# Changing a nanobody against prefoldin subunit 2

The target is prefoldin subunit 2 from Saprolegniaceae.

Target sequence: MAEAQLNEQQVIATYKGMRNEVRQLAEKHAELELELHEHQRVADTLKGYDGSRRAFRMVGGVLVERTVAEVLPAVASNAEGIQKLIVQVADLLKQKEAAANAWQAQYNIRSQ

Starting nanobody, numbered sequentially along the chain: EVQLVESGGGLVQAGGSLRLSCVASGIGASLGIMAWYRQPPGNERDWVATIVNSSTSYADSVKGRFTVSRDNAKNTLYLQMNSLEPEDTATYYCWDLLRKIWGQGTLVTVSS

Predicted starting complex, target first:
Amino acid sequence: MAEAQLNEQQVIATYKGMRNEVRQLAEKHAELELELHEHQRVADTLKGYDGSRRAFRMVGGVLVERTVAEVLPAVASNAEGIQKLIVQVADLLKQKEAAANAWQAQYNIRSQ
Amino acid sequence: EVQLVESGGGLVQAGGSLRLSCVASGIGASLGIMAWYRQPPGNERDWVATIVNSSTSYADSVKGRFTVSRDNAKNTLYLQMNSLEPEDTATYYCWDLLRKIWGQGTLVTVSS
């Protein structure tokens, strides 16, 4: 990376940007955890019903009648996706925290 | 404002291949944490794949057949779809996790 020489204001602004990114990722990680638990609760509930039982879903703003057999696989698949995304976001969060900490140490930036 | 635009959809025979593109445009546009979803006719959007930096994950139904990648210089996300099956017929959407924006979608129809 070809970087120009940074002044004090740019160093501090870069650090604040890194901290904001870490905060946003941490907030998103927490949102994903809640979303996963919601999907898992729905899937667990649906597993207790007969597959032919009626279930209603919103598709494009229209309430559409389905069956448990149709809905359960979609809910389970989306929960799997959220679960994998949580791992990926957690890894990225660790990387961004490390980068922010290294920047802070390199330039001796006093925390708040 | 950032917008996502998908392209590359169309009609293809079973066993065939397609490459979808999702271009991020607008002031300050860049790819973040990105995902592909698909919406089969009459169903909810299902997760297909996620990319976080170079880390990728896939739904079991597409693993080994689909590959997600990105070109940051072009602000473009790709989905390479091989060995297509009629069950892959759907409108495919790209999703930016942090901005919470969807593209408008591109229709893929796989004929038997």

All structures and outcomes here come from comparing computer predictions, and none is measured.

## S57E

What happens when S57, in the binder's CDR2 loop, becomes glutamate? S57E is expected to enhance affinity and becomes the running best. Serine lies against target K84 and hydrogen-bonds to target Q88. Glutamate gives up that bond but rests against both residues. A negative charge near the lysine may help, although no salt bridge appears in this model.

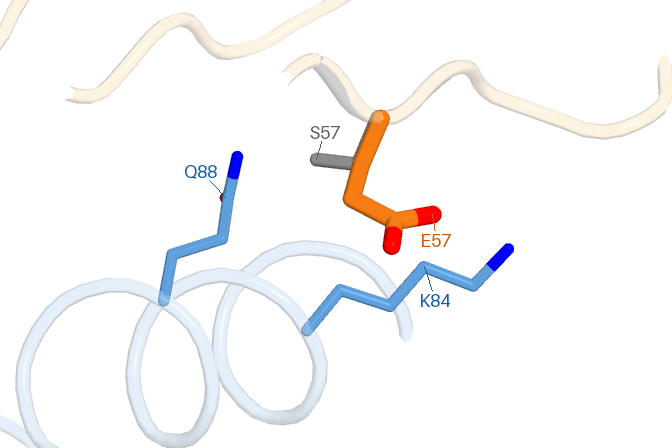
S57E beside target K84 and Q88, with the old side chain in gray, the new one in orange and target residues in blue. Dashes in these pictures mark polar contacts in a single prediction; a bond that most other predictions lack is treated as absent in the text.

## N53G

How does glycine fare at position 53 of CDR2? N53G comes out behind in the prediction, so asparagine stays. It only grazes target L92 and Q95, yet without it the binder cannot be placed reliably. Glycine may make the loop too flexible.

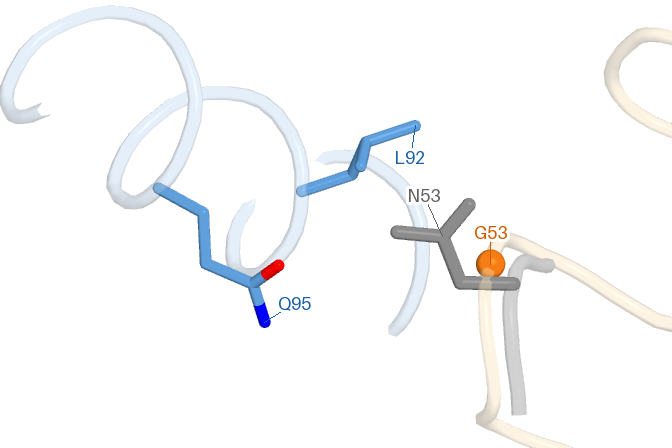
N53G with target L92 and Q95.

## I51T

What does a smaller, polar residue do at CDR2 position 51? I51T brings a large predicted loss and is dropped. Isoleucine hardly reaches target Q88, so direct contact does not explain why the mutant's placement becomes uncertain. This position often faces into an antibody's core, and its hydrophobic bulk may support the loop.

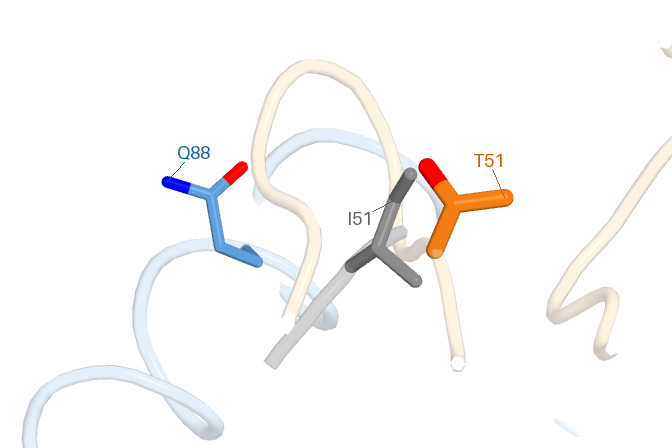
I51T with target Q88.

## T56V

And if T56 in CDR2 trades its hydroxyl for a methyl group? T56V is predicted to be strongly deleterious, and threonine is kept. The original residue just brushes target Q88, while the mutant has no dependable binding geometry. The two side chains are similar in size, which suggests a role for the hydroxyl.

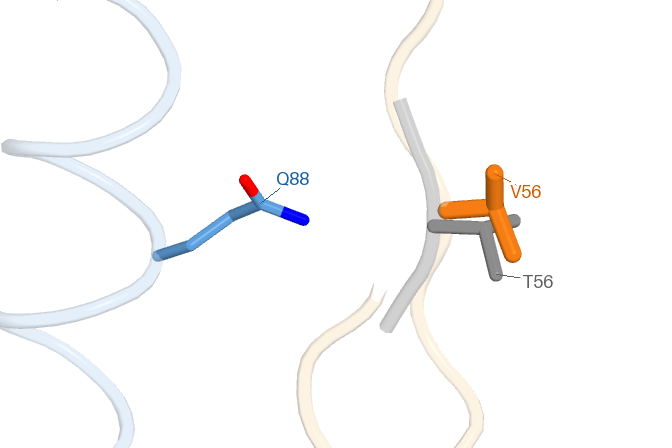
T56V with target Q88.

## L97E

What is the effect of a charge at position 97, in CDR3? L97E is predicted to be neutral, and the running best stands. Leucine sits against target L85, whereas glutamate forms a salt bridge with target K28 and the binder docks differently. The ion pair may offset the lost hydrophobic contact, though the shift complicates the comparison.

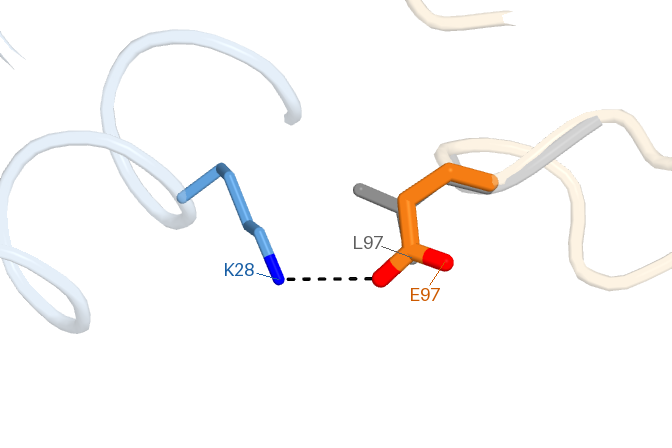
L97E with target K28, the old binder superimposed on the new pose.

## L97F

How about an aromatic ring at the same position? L97F is expected to reduce affinity sharply and is set aside. Leucine's contact with target L85 gives way to a complex too uncertain to interpret. Phenylalanine is also hydrophobic, but its larger, flat side chain may be hard to accommodate in this version of the binder.

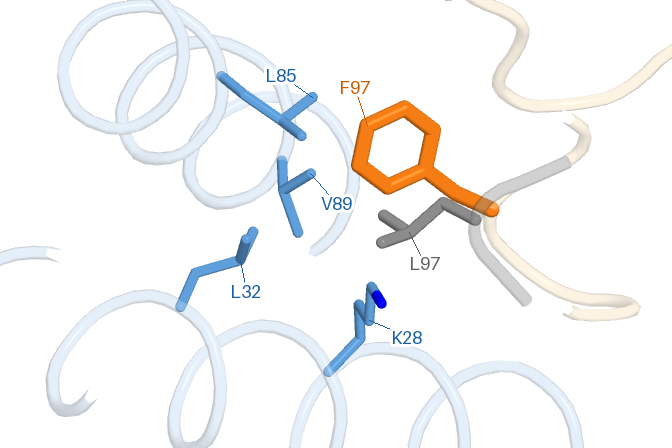
L97F among target K28, L32, L85 and V89.

## S55A

What follows from removing the hydroxyl of S55 in CDR2? S55A comes out far behind in the prediction and is discarded. Serine hydrogen-bonds to target Q88 through both backbone and side chain. Alanine cannot make the side-chain bond, which may be why the binder no longer settles into a clear position.

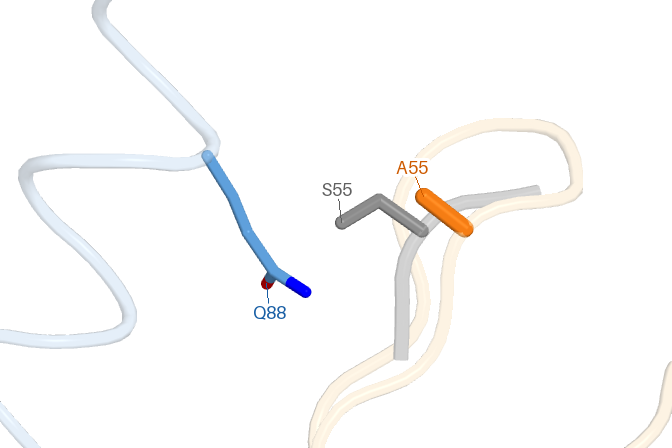
S55A with target Q88.

## S55T

What if position 55 keeps a hydroxyl and adds a methyl group? S55T is a predicted loss, milder than with alanine, and serine stays. The mutant's placement is unreliable, so the bonds to target Q88 cannot be assessed. Branching may hinder the geometry they need.

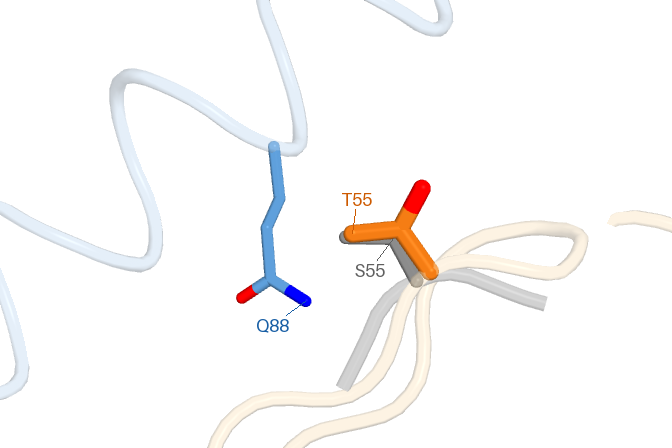
S55T with target Q88.

## L98W

How does tryptophan compare with leucine at CDR3 position 98? L98W is a predicted gain and joins S57E in the running best. Leucine contacts only target K28. Tryptophan spreads across target Q24, L25 and K28, and adds a backbone hydrogen bond to K28. These residues lie on neighbouring turns of a helix, a surface the broad indole ring seems well shaped to cover.

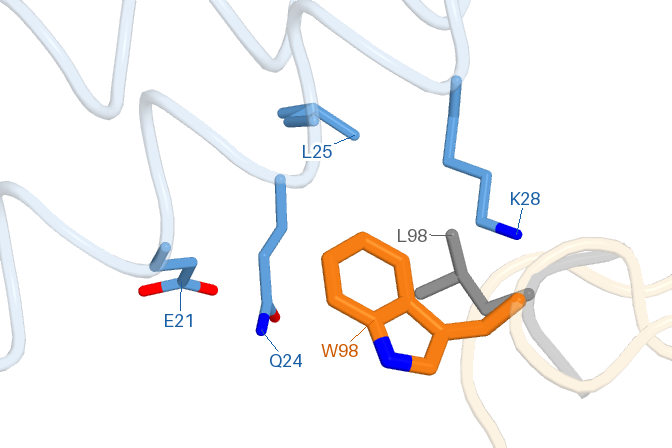
L98W with target E21, Q24, L25 and K28.

## W98Y

What does a different aromatic residue do there? W98Y is predicted to be strongly deleterious, so tryptophan remains. Its contacts with target Q24, L25 and K28 have no trustworthy counterpart in the mutant. With both leucine and tyrosine trailing, the size and shape of the indole probably matter more than aromaticity alone.

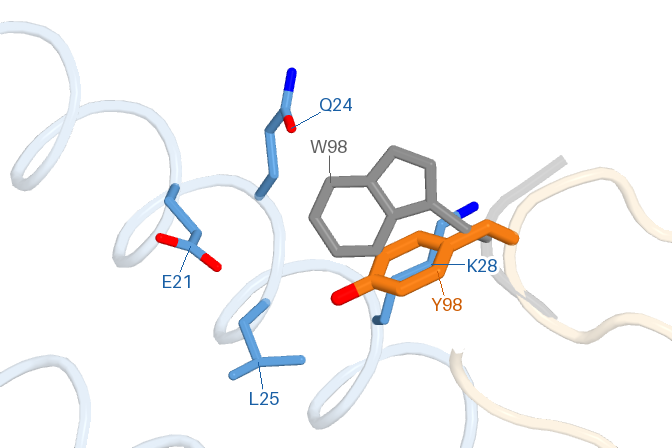
W98Y with target E21, Q24, L25 and K28.

## T56S

Back in CDR2, what if T56 loses its methyl group? T56S is expected to reduce affinity and is not kept. Either residue only skims target Q88, but the neighbours respond: binder T50 gains a backbone hydrogen bond to Q88, while binder S55 loses its side-chain bond. Together with the valine result, this suggests that threonine uses both its hydroxyl and its methyl to shape the loop.

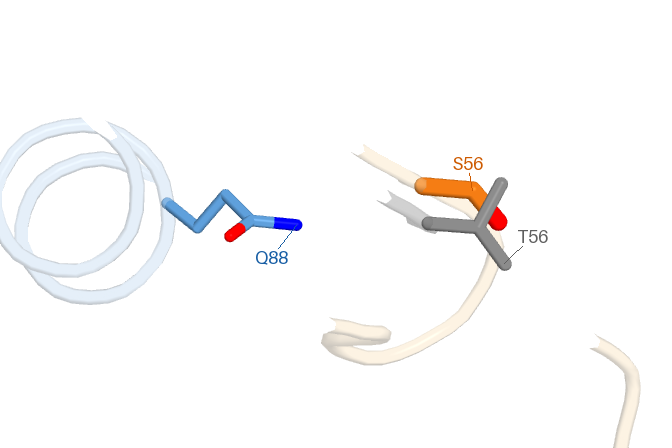
T56S with target Q88.

## G32E

What comes of replacing G32 in CDR1 with glutamate? G32E comes out ahead in the prediction and is carried forward. Glycine has no consistent contact, whereas glutamate leans on target L92 and forms a salt bridge with target K96. These additions seem to outweigh the like charge of target E21 nearby.

Elsewhere, binder E57 gains a salt bridge with target K84. Binder G42 loses its backbone hydrogen bond to target R66, and binder E44 and T50 lose their packing against target R57 and Q88, respectively.

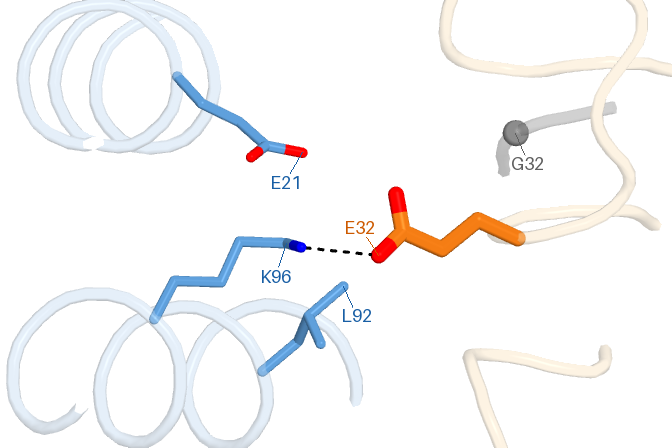
G32E with target E21, L92 and K96.

## S54D

What does another acidic residue do, this time in CDR2? S54D leaves predicted affinity about the same, and the running best is unchanged. Neither serine nor aspartate makes lasting contact with the target, so the charge presumably has no partner.

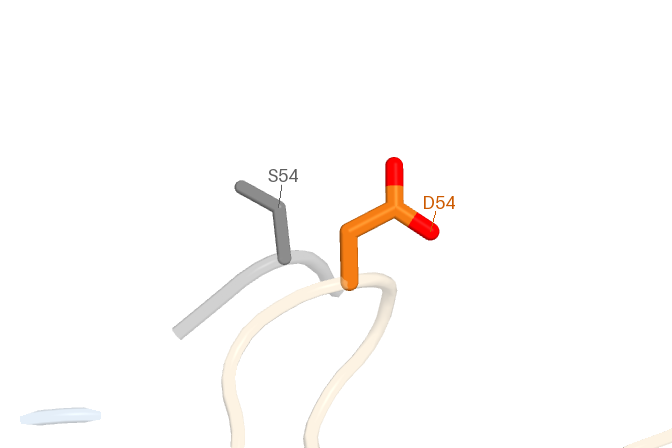
S54D, with no target residue close enough to draw.

## N53S + L97F + K100N

How do one CDR2 change and two CDR3 changes fare together? N53S + L97F + K100N is predicted to be beneficial, and all three enter the running best.

Binder N53, which by now hydrogen-bonds to target Q95, becomes a serine that merely grazes target L92. Binder L97 has only glancing contact with target K28 and V89 at this stage, while phenylalanine nestles among target L25, K28, L32 and L85. K100N gives up a salt bridge with target E31 and makes no stable contact, but removes a positive charge near target K28. Binder E44 also regains its packing against target R57.

No single change can take the credit. L97F did badly alone, so its effect apparently depends on its companions here, on the earlier L98W and G32E, or on both.

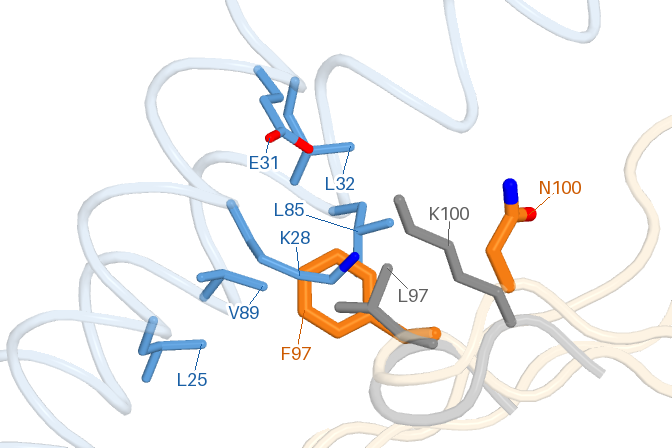
L97F + K100N with target L25, K28, E31, L32, L85 and V89.

## E57H

How does histidine compare with glutamate at CDR2 position 57? E57H is a predicted loss, so glutamate stays. Histidine still lies against target K84 and Q88 and hydrogen-bonds to Q88, but the salt bridge with K84 is gone. Serine also offered that hydrogen bond and trailed glutamate, so negative charge seems more valuable here.

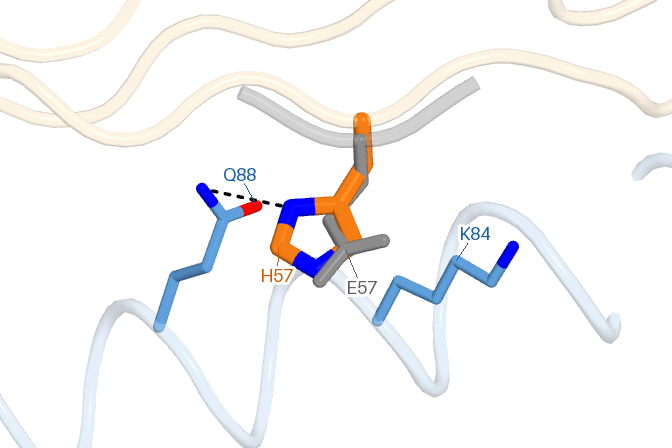
E57H with target K84 and Q88.

## F97N

What if the ring at CDR3 position 97 becomes a small amide? F97N falls far behind in the prediction and is dropped. Asparagine keeps contact with target L85 and makes a backbone hydrogen bond to target K28, but no longer reaches target L25 or L32. Binder I33 and W95 lose contact with target L92 and L85, respectively, while binder V52 picks up target V89. In this setting, the leucine-rich patch appears to favor a large nonpolar partner.

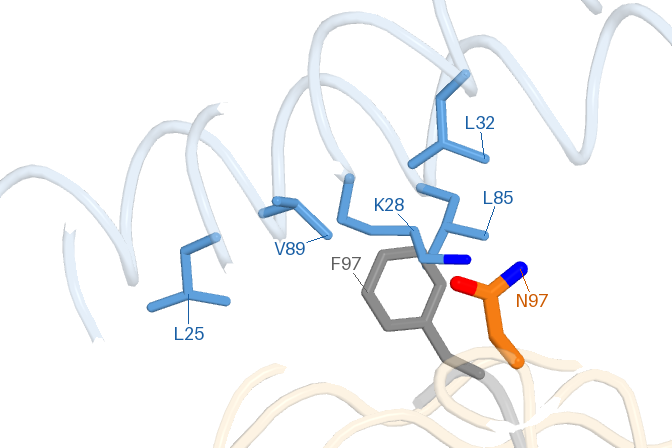
F97N with target L25, K28, L32, L85 and V89.

## S55Y

What does a bulky residue do at CDR2 position 55? S55Y is expected to reduce affinity greatly and is not adopted. Tyrosine rests against target Q88 but loses serine's hydrogen bonds to it. Binder F97 gains a backbone hydrogen bond to target K28 and contact with target V89, apparently too little to compensate.

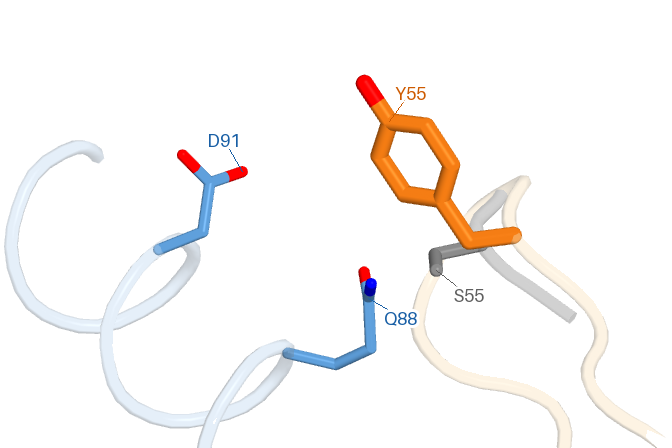
S55Y with target Q88 and D91.

## S53V

How does valine fare at CDR2 position 53? S53V is predicted to be neutral, and serine is retained. Valine turns a faint touch on target L92 into closer packing, but the added contact brings no evident advantage.

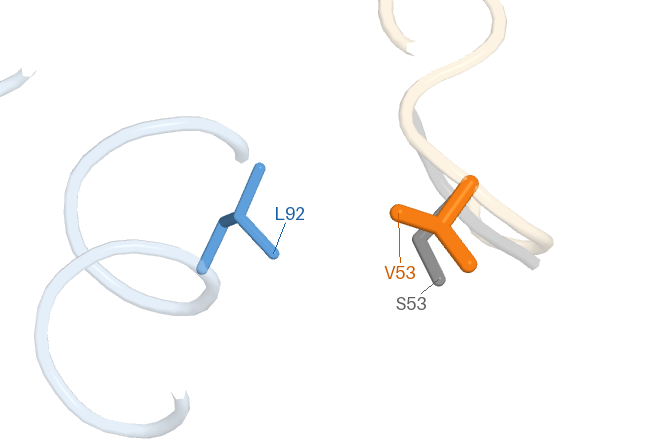
S53V with target L92.

## The resulting design

The overall best is G32E + N53S + S57E + L97F + L98W + K100N. It comes out far ahead of the starting nanobody in the prediction, with a confidently modelled interface.

Final sequence: EVQLVESGGGLVQAGGSLRLSCVASGIGASLEIMAWYRQPPGNERDWVATIVSSSTEYADSVKGRFTVSRDNAKNTLYLQMNSLEPEDTATYYCWDFWRNIWGQGTLVTVSS

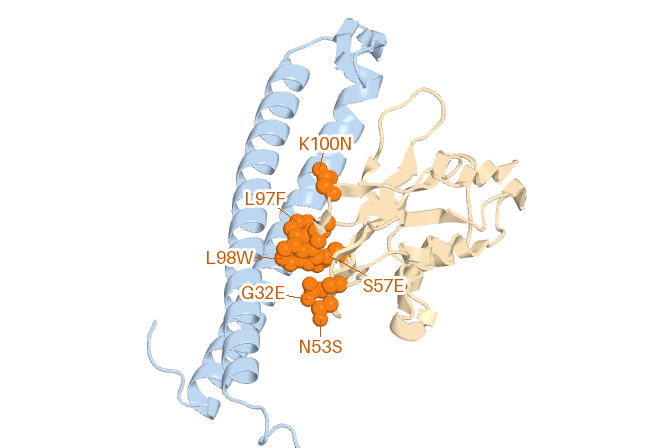
The final complex, with the target in pale blue, the binder in pale orange and side chains that differ from the start as orange spheres.

## What this target wants from a binder

The predictions favor large rings in CDR3: tryptophan at 98 across target E21, Q24, L25 and K28, and phenylalanine at 97 against target L25, K28, L32 and L85. The phenylalanine is favored only alongside other changes. They also favor glutamates within reach of lysines, pairing binder E32 with target K96 and binder E57 with target K84.

In CDR2, the preference is for a small serine at 55 that hydrogen-bonds to target Q88, with binder I51 and T56 preserved despite their slight contact. Binder I33, V52 and W95 supply further hydrophobic packing. In the framework, binder W47 lies against target E80, G81 and K84, and binder E44 forms salt bridges with target R57 and R66. No alternatives were tried at these five positions.

The predictions argue against replacing S55, putting glycine at 53, or shrinking the rings at 97 and 98 once they are in place. Added charge with no partner in reach, as at 54, offers no predicted gain.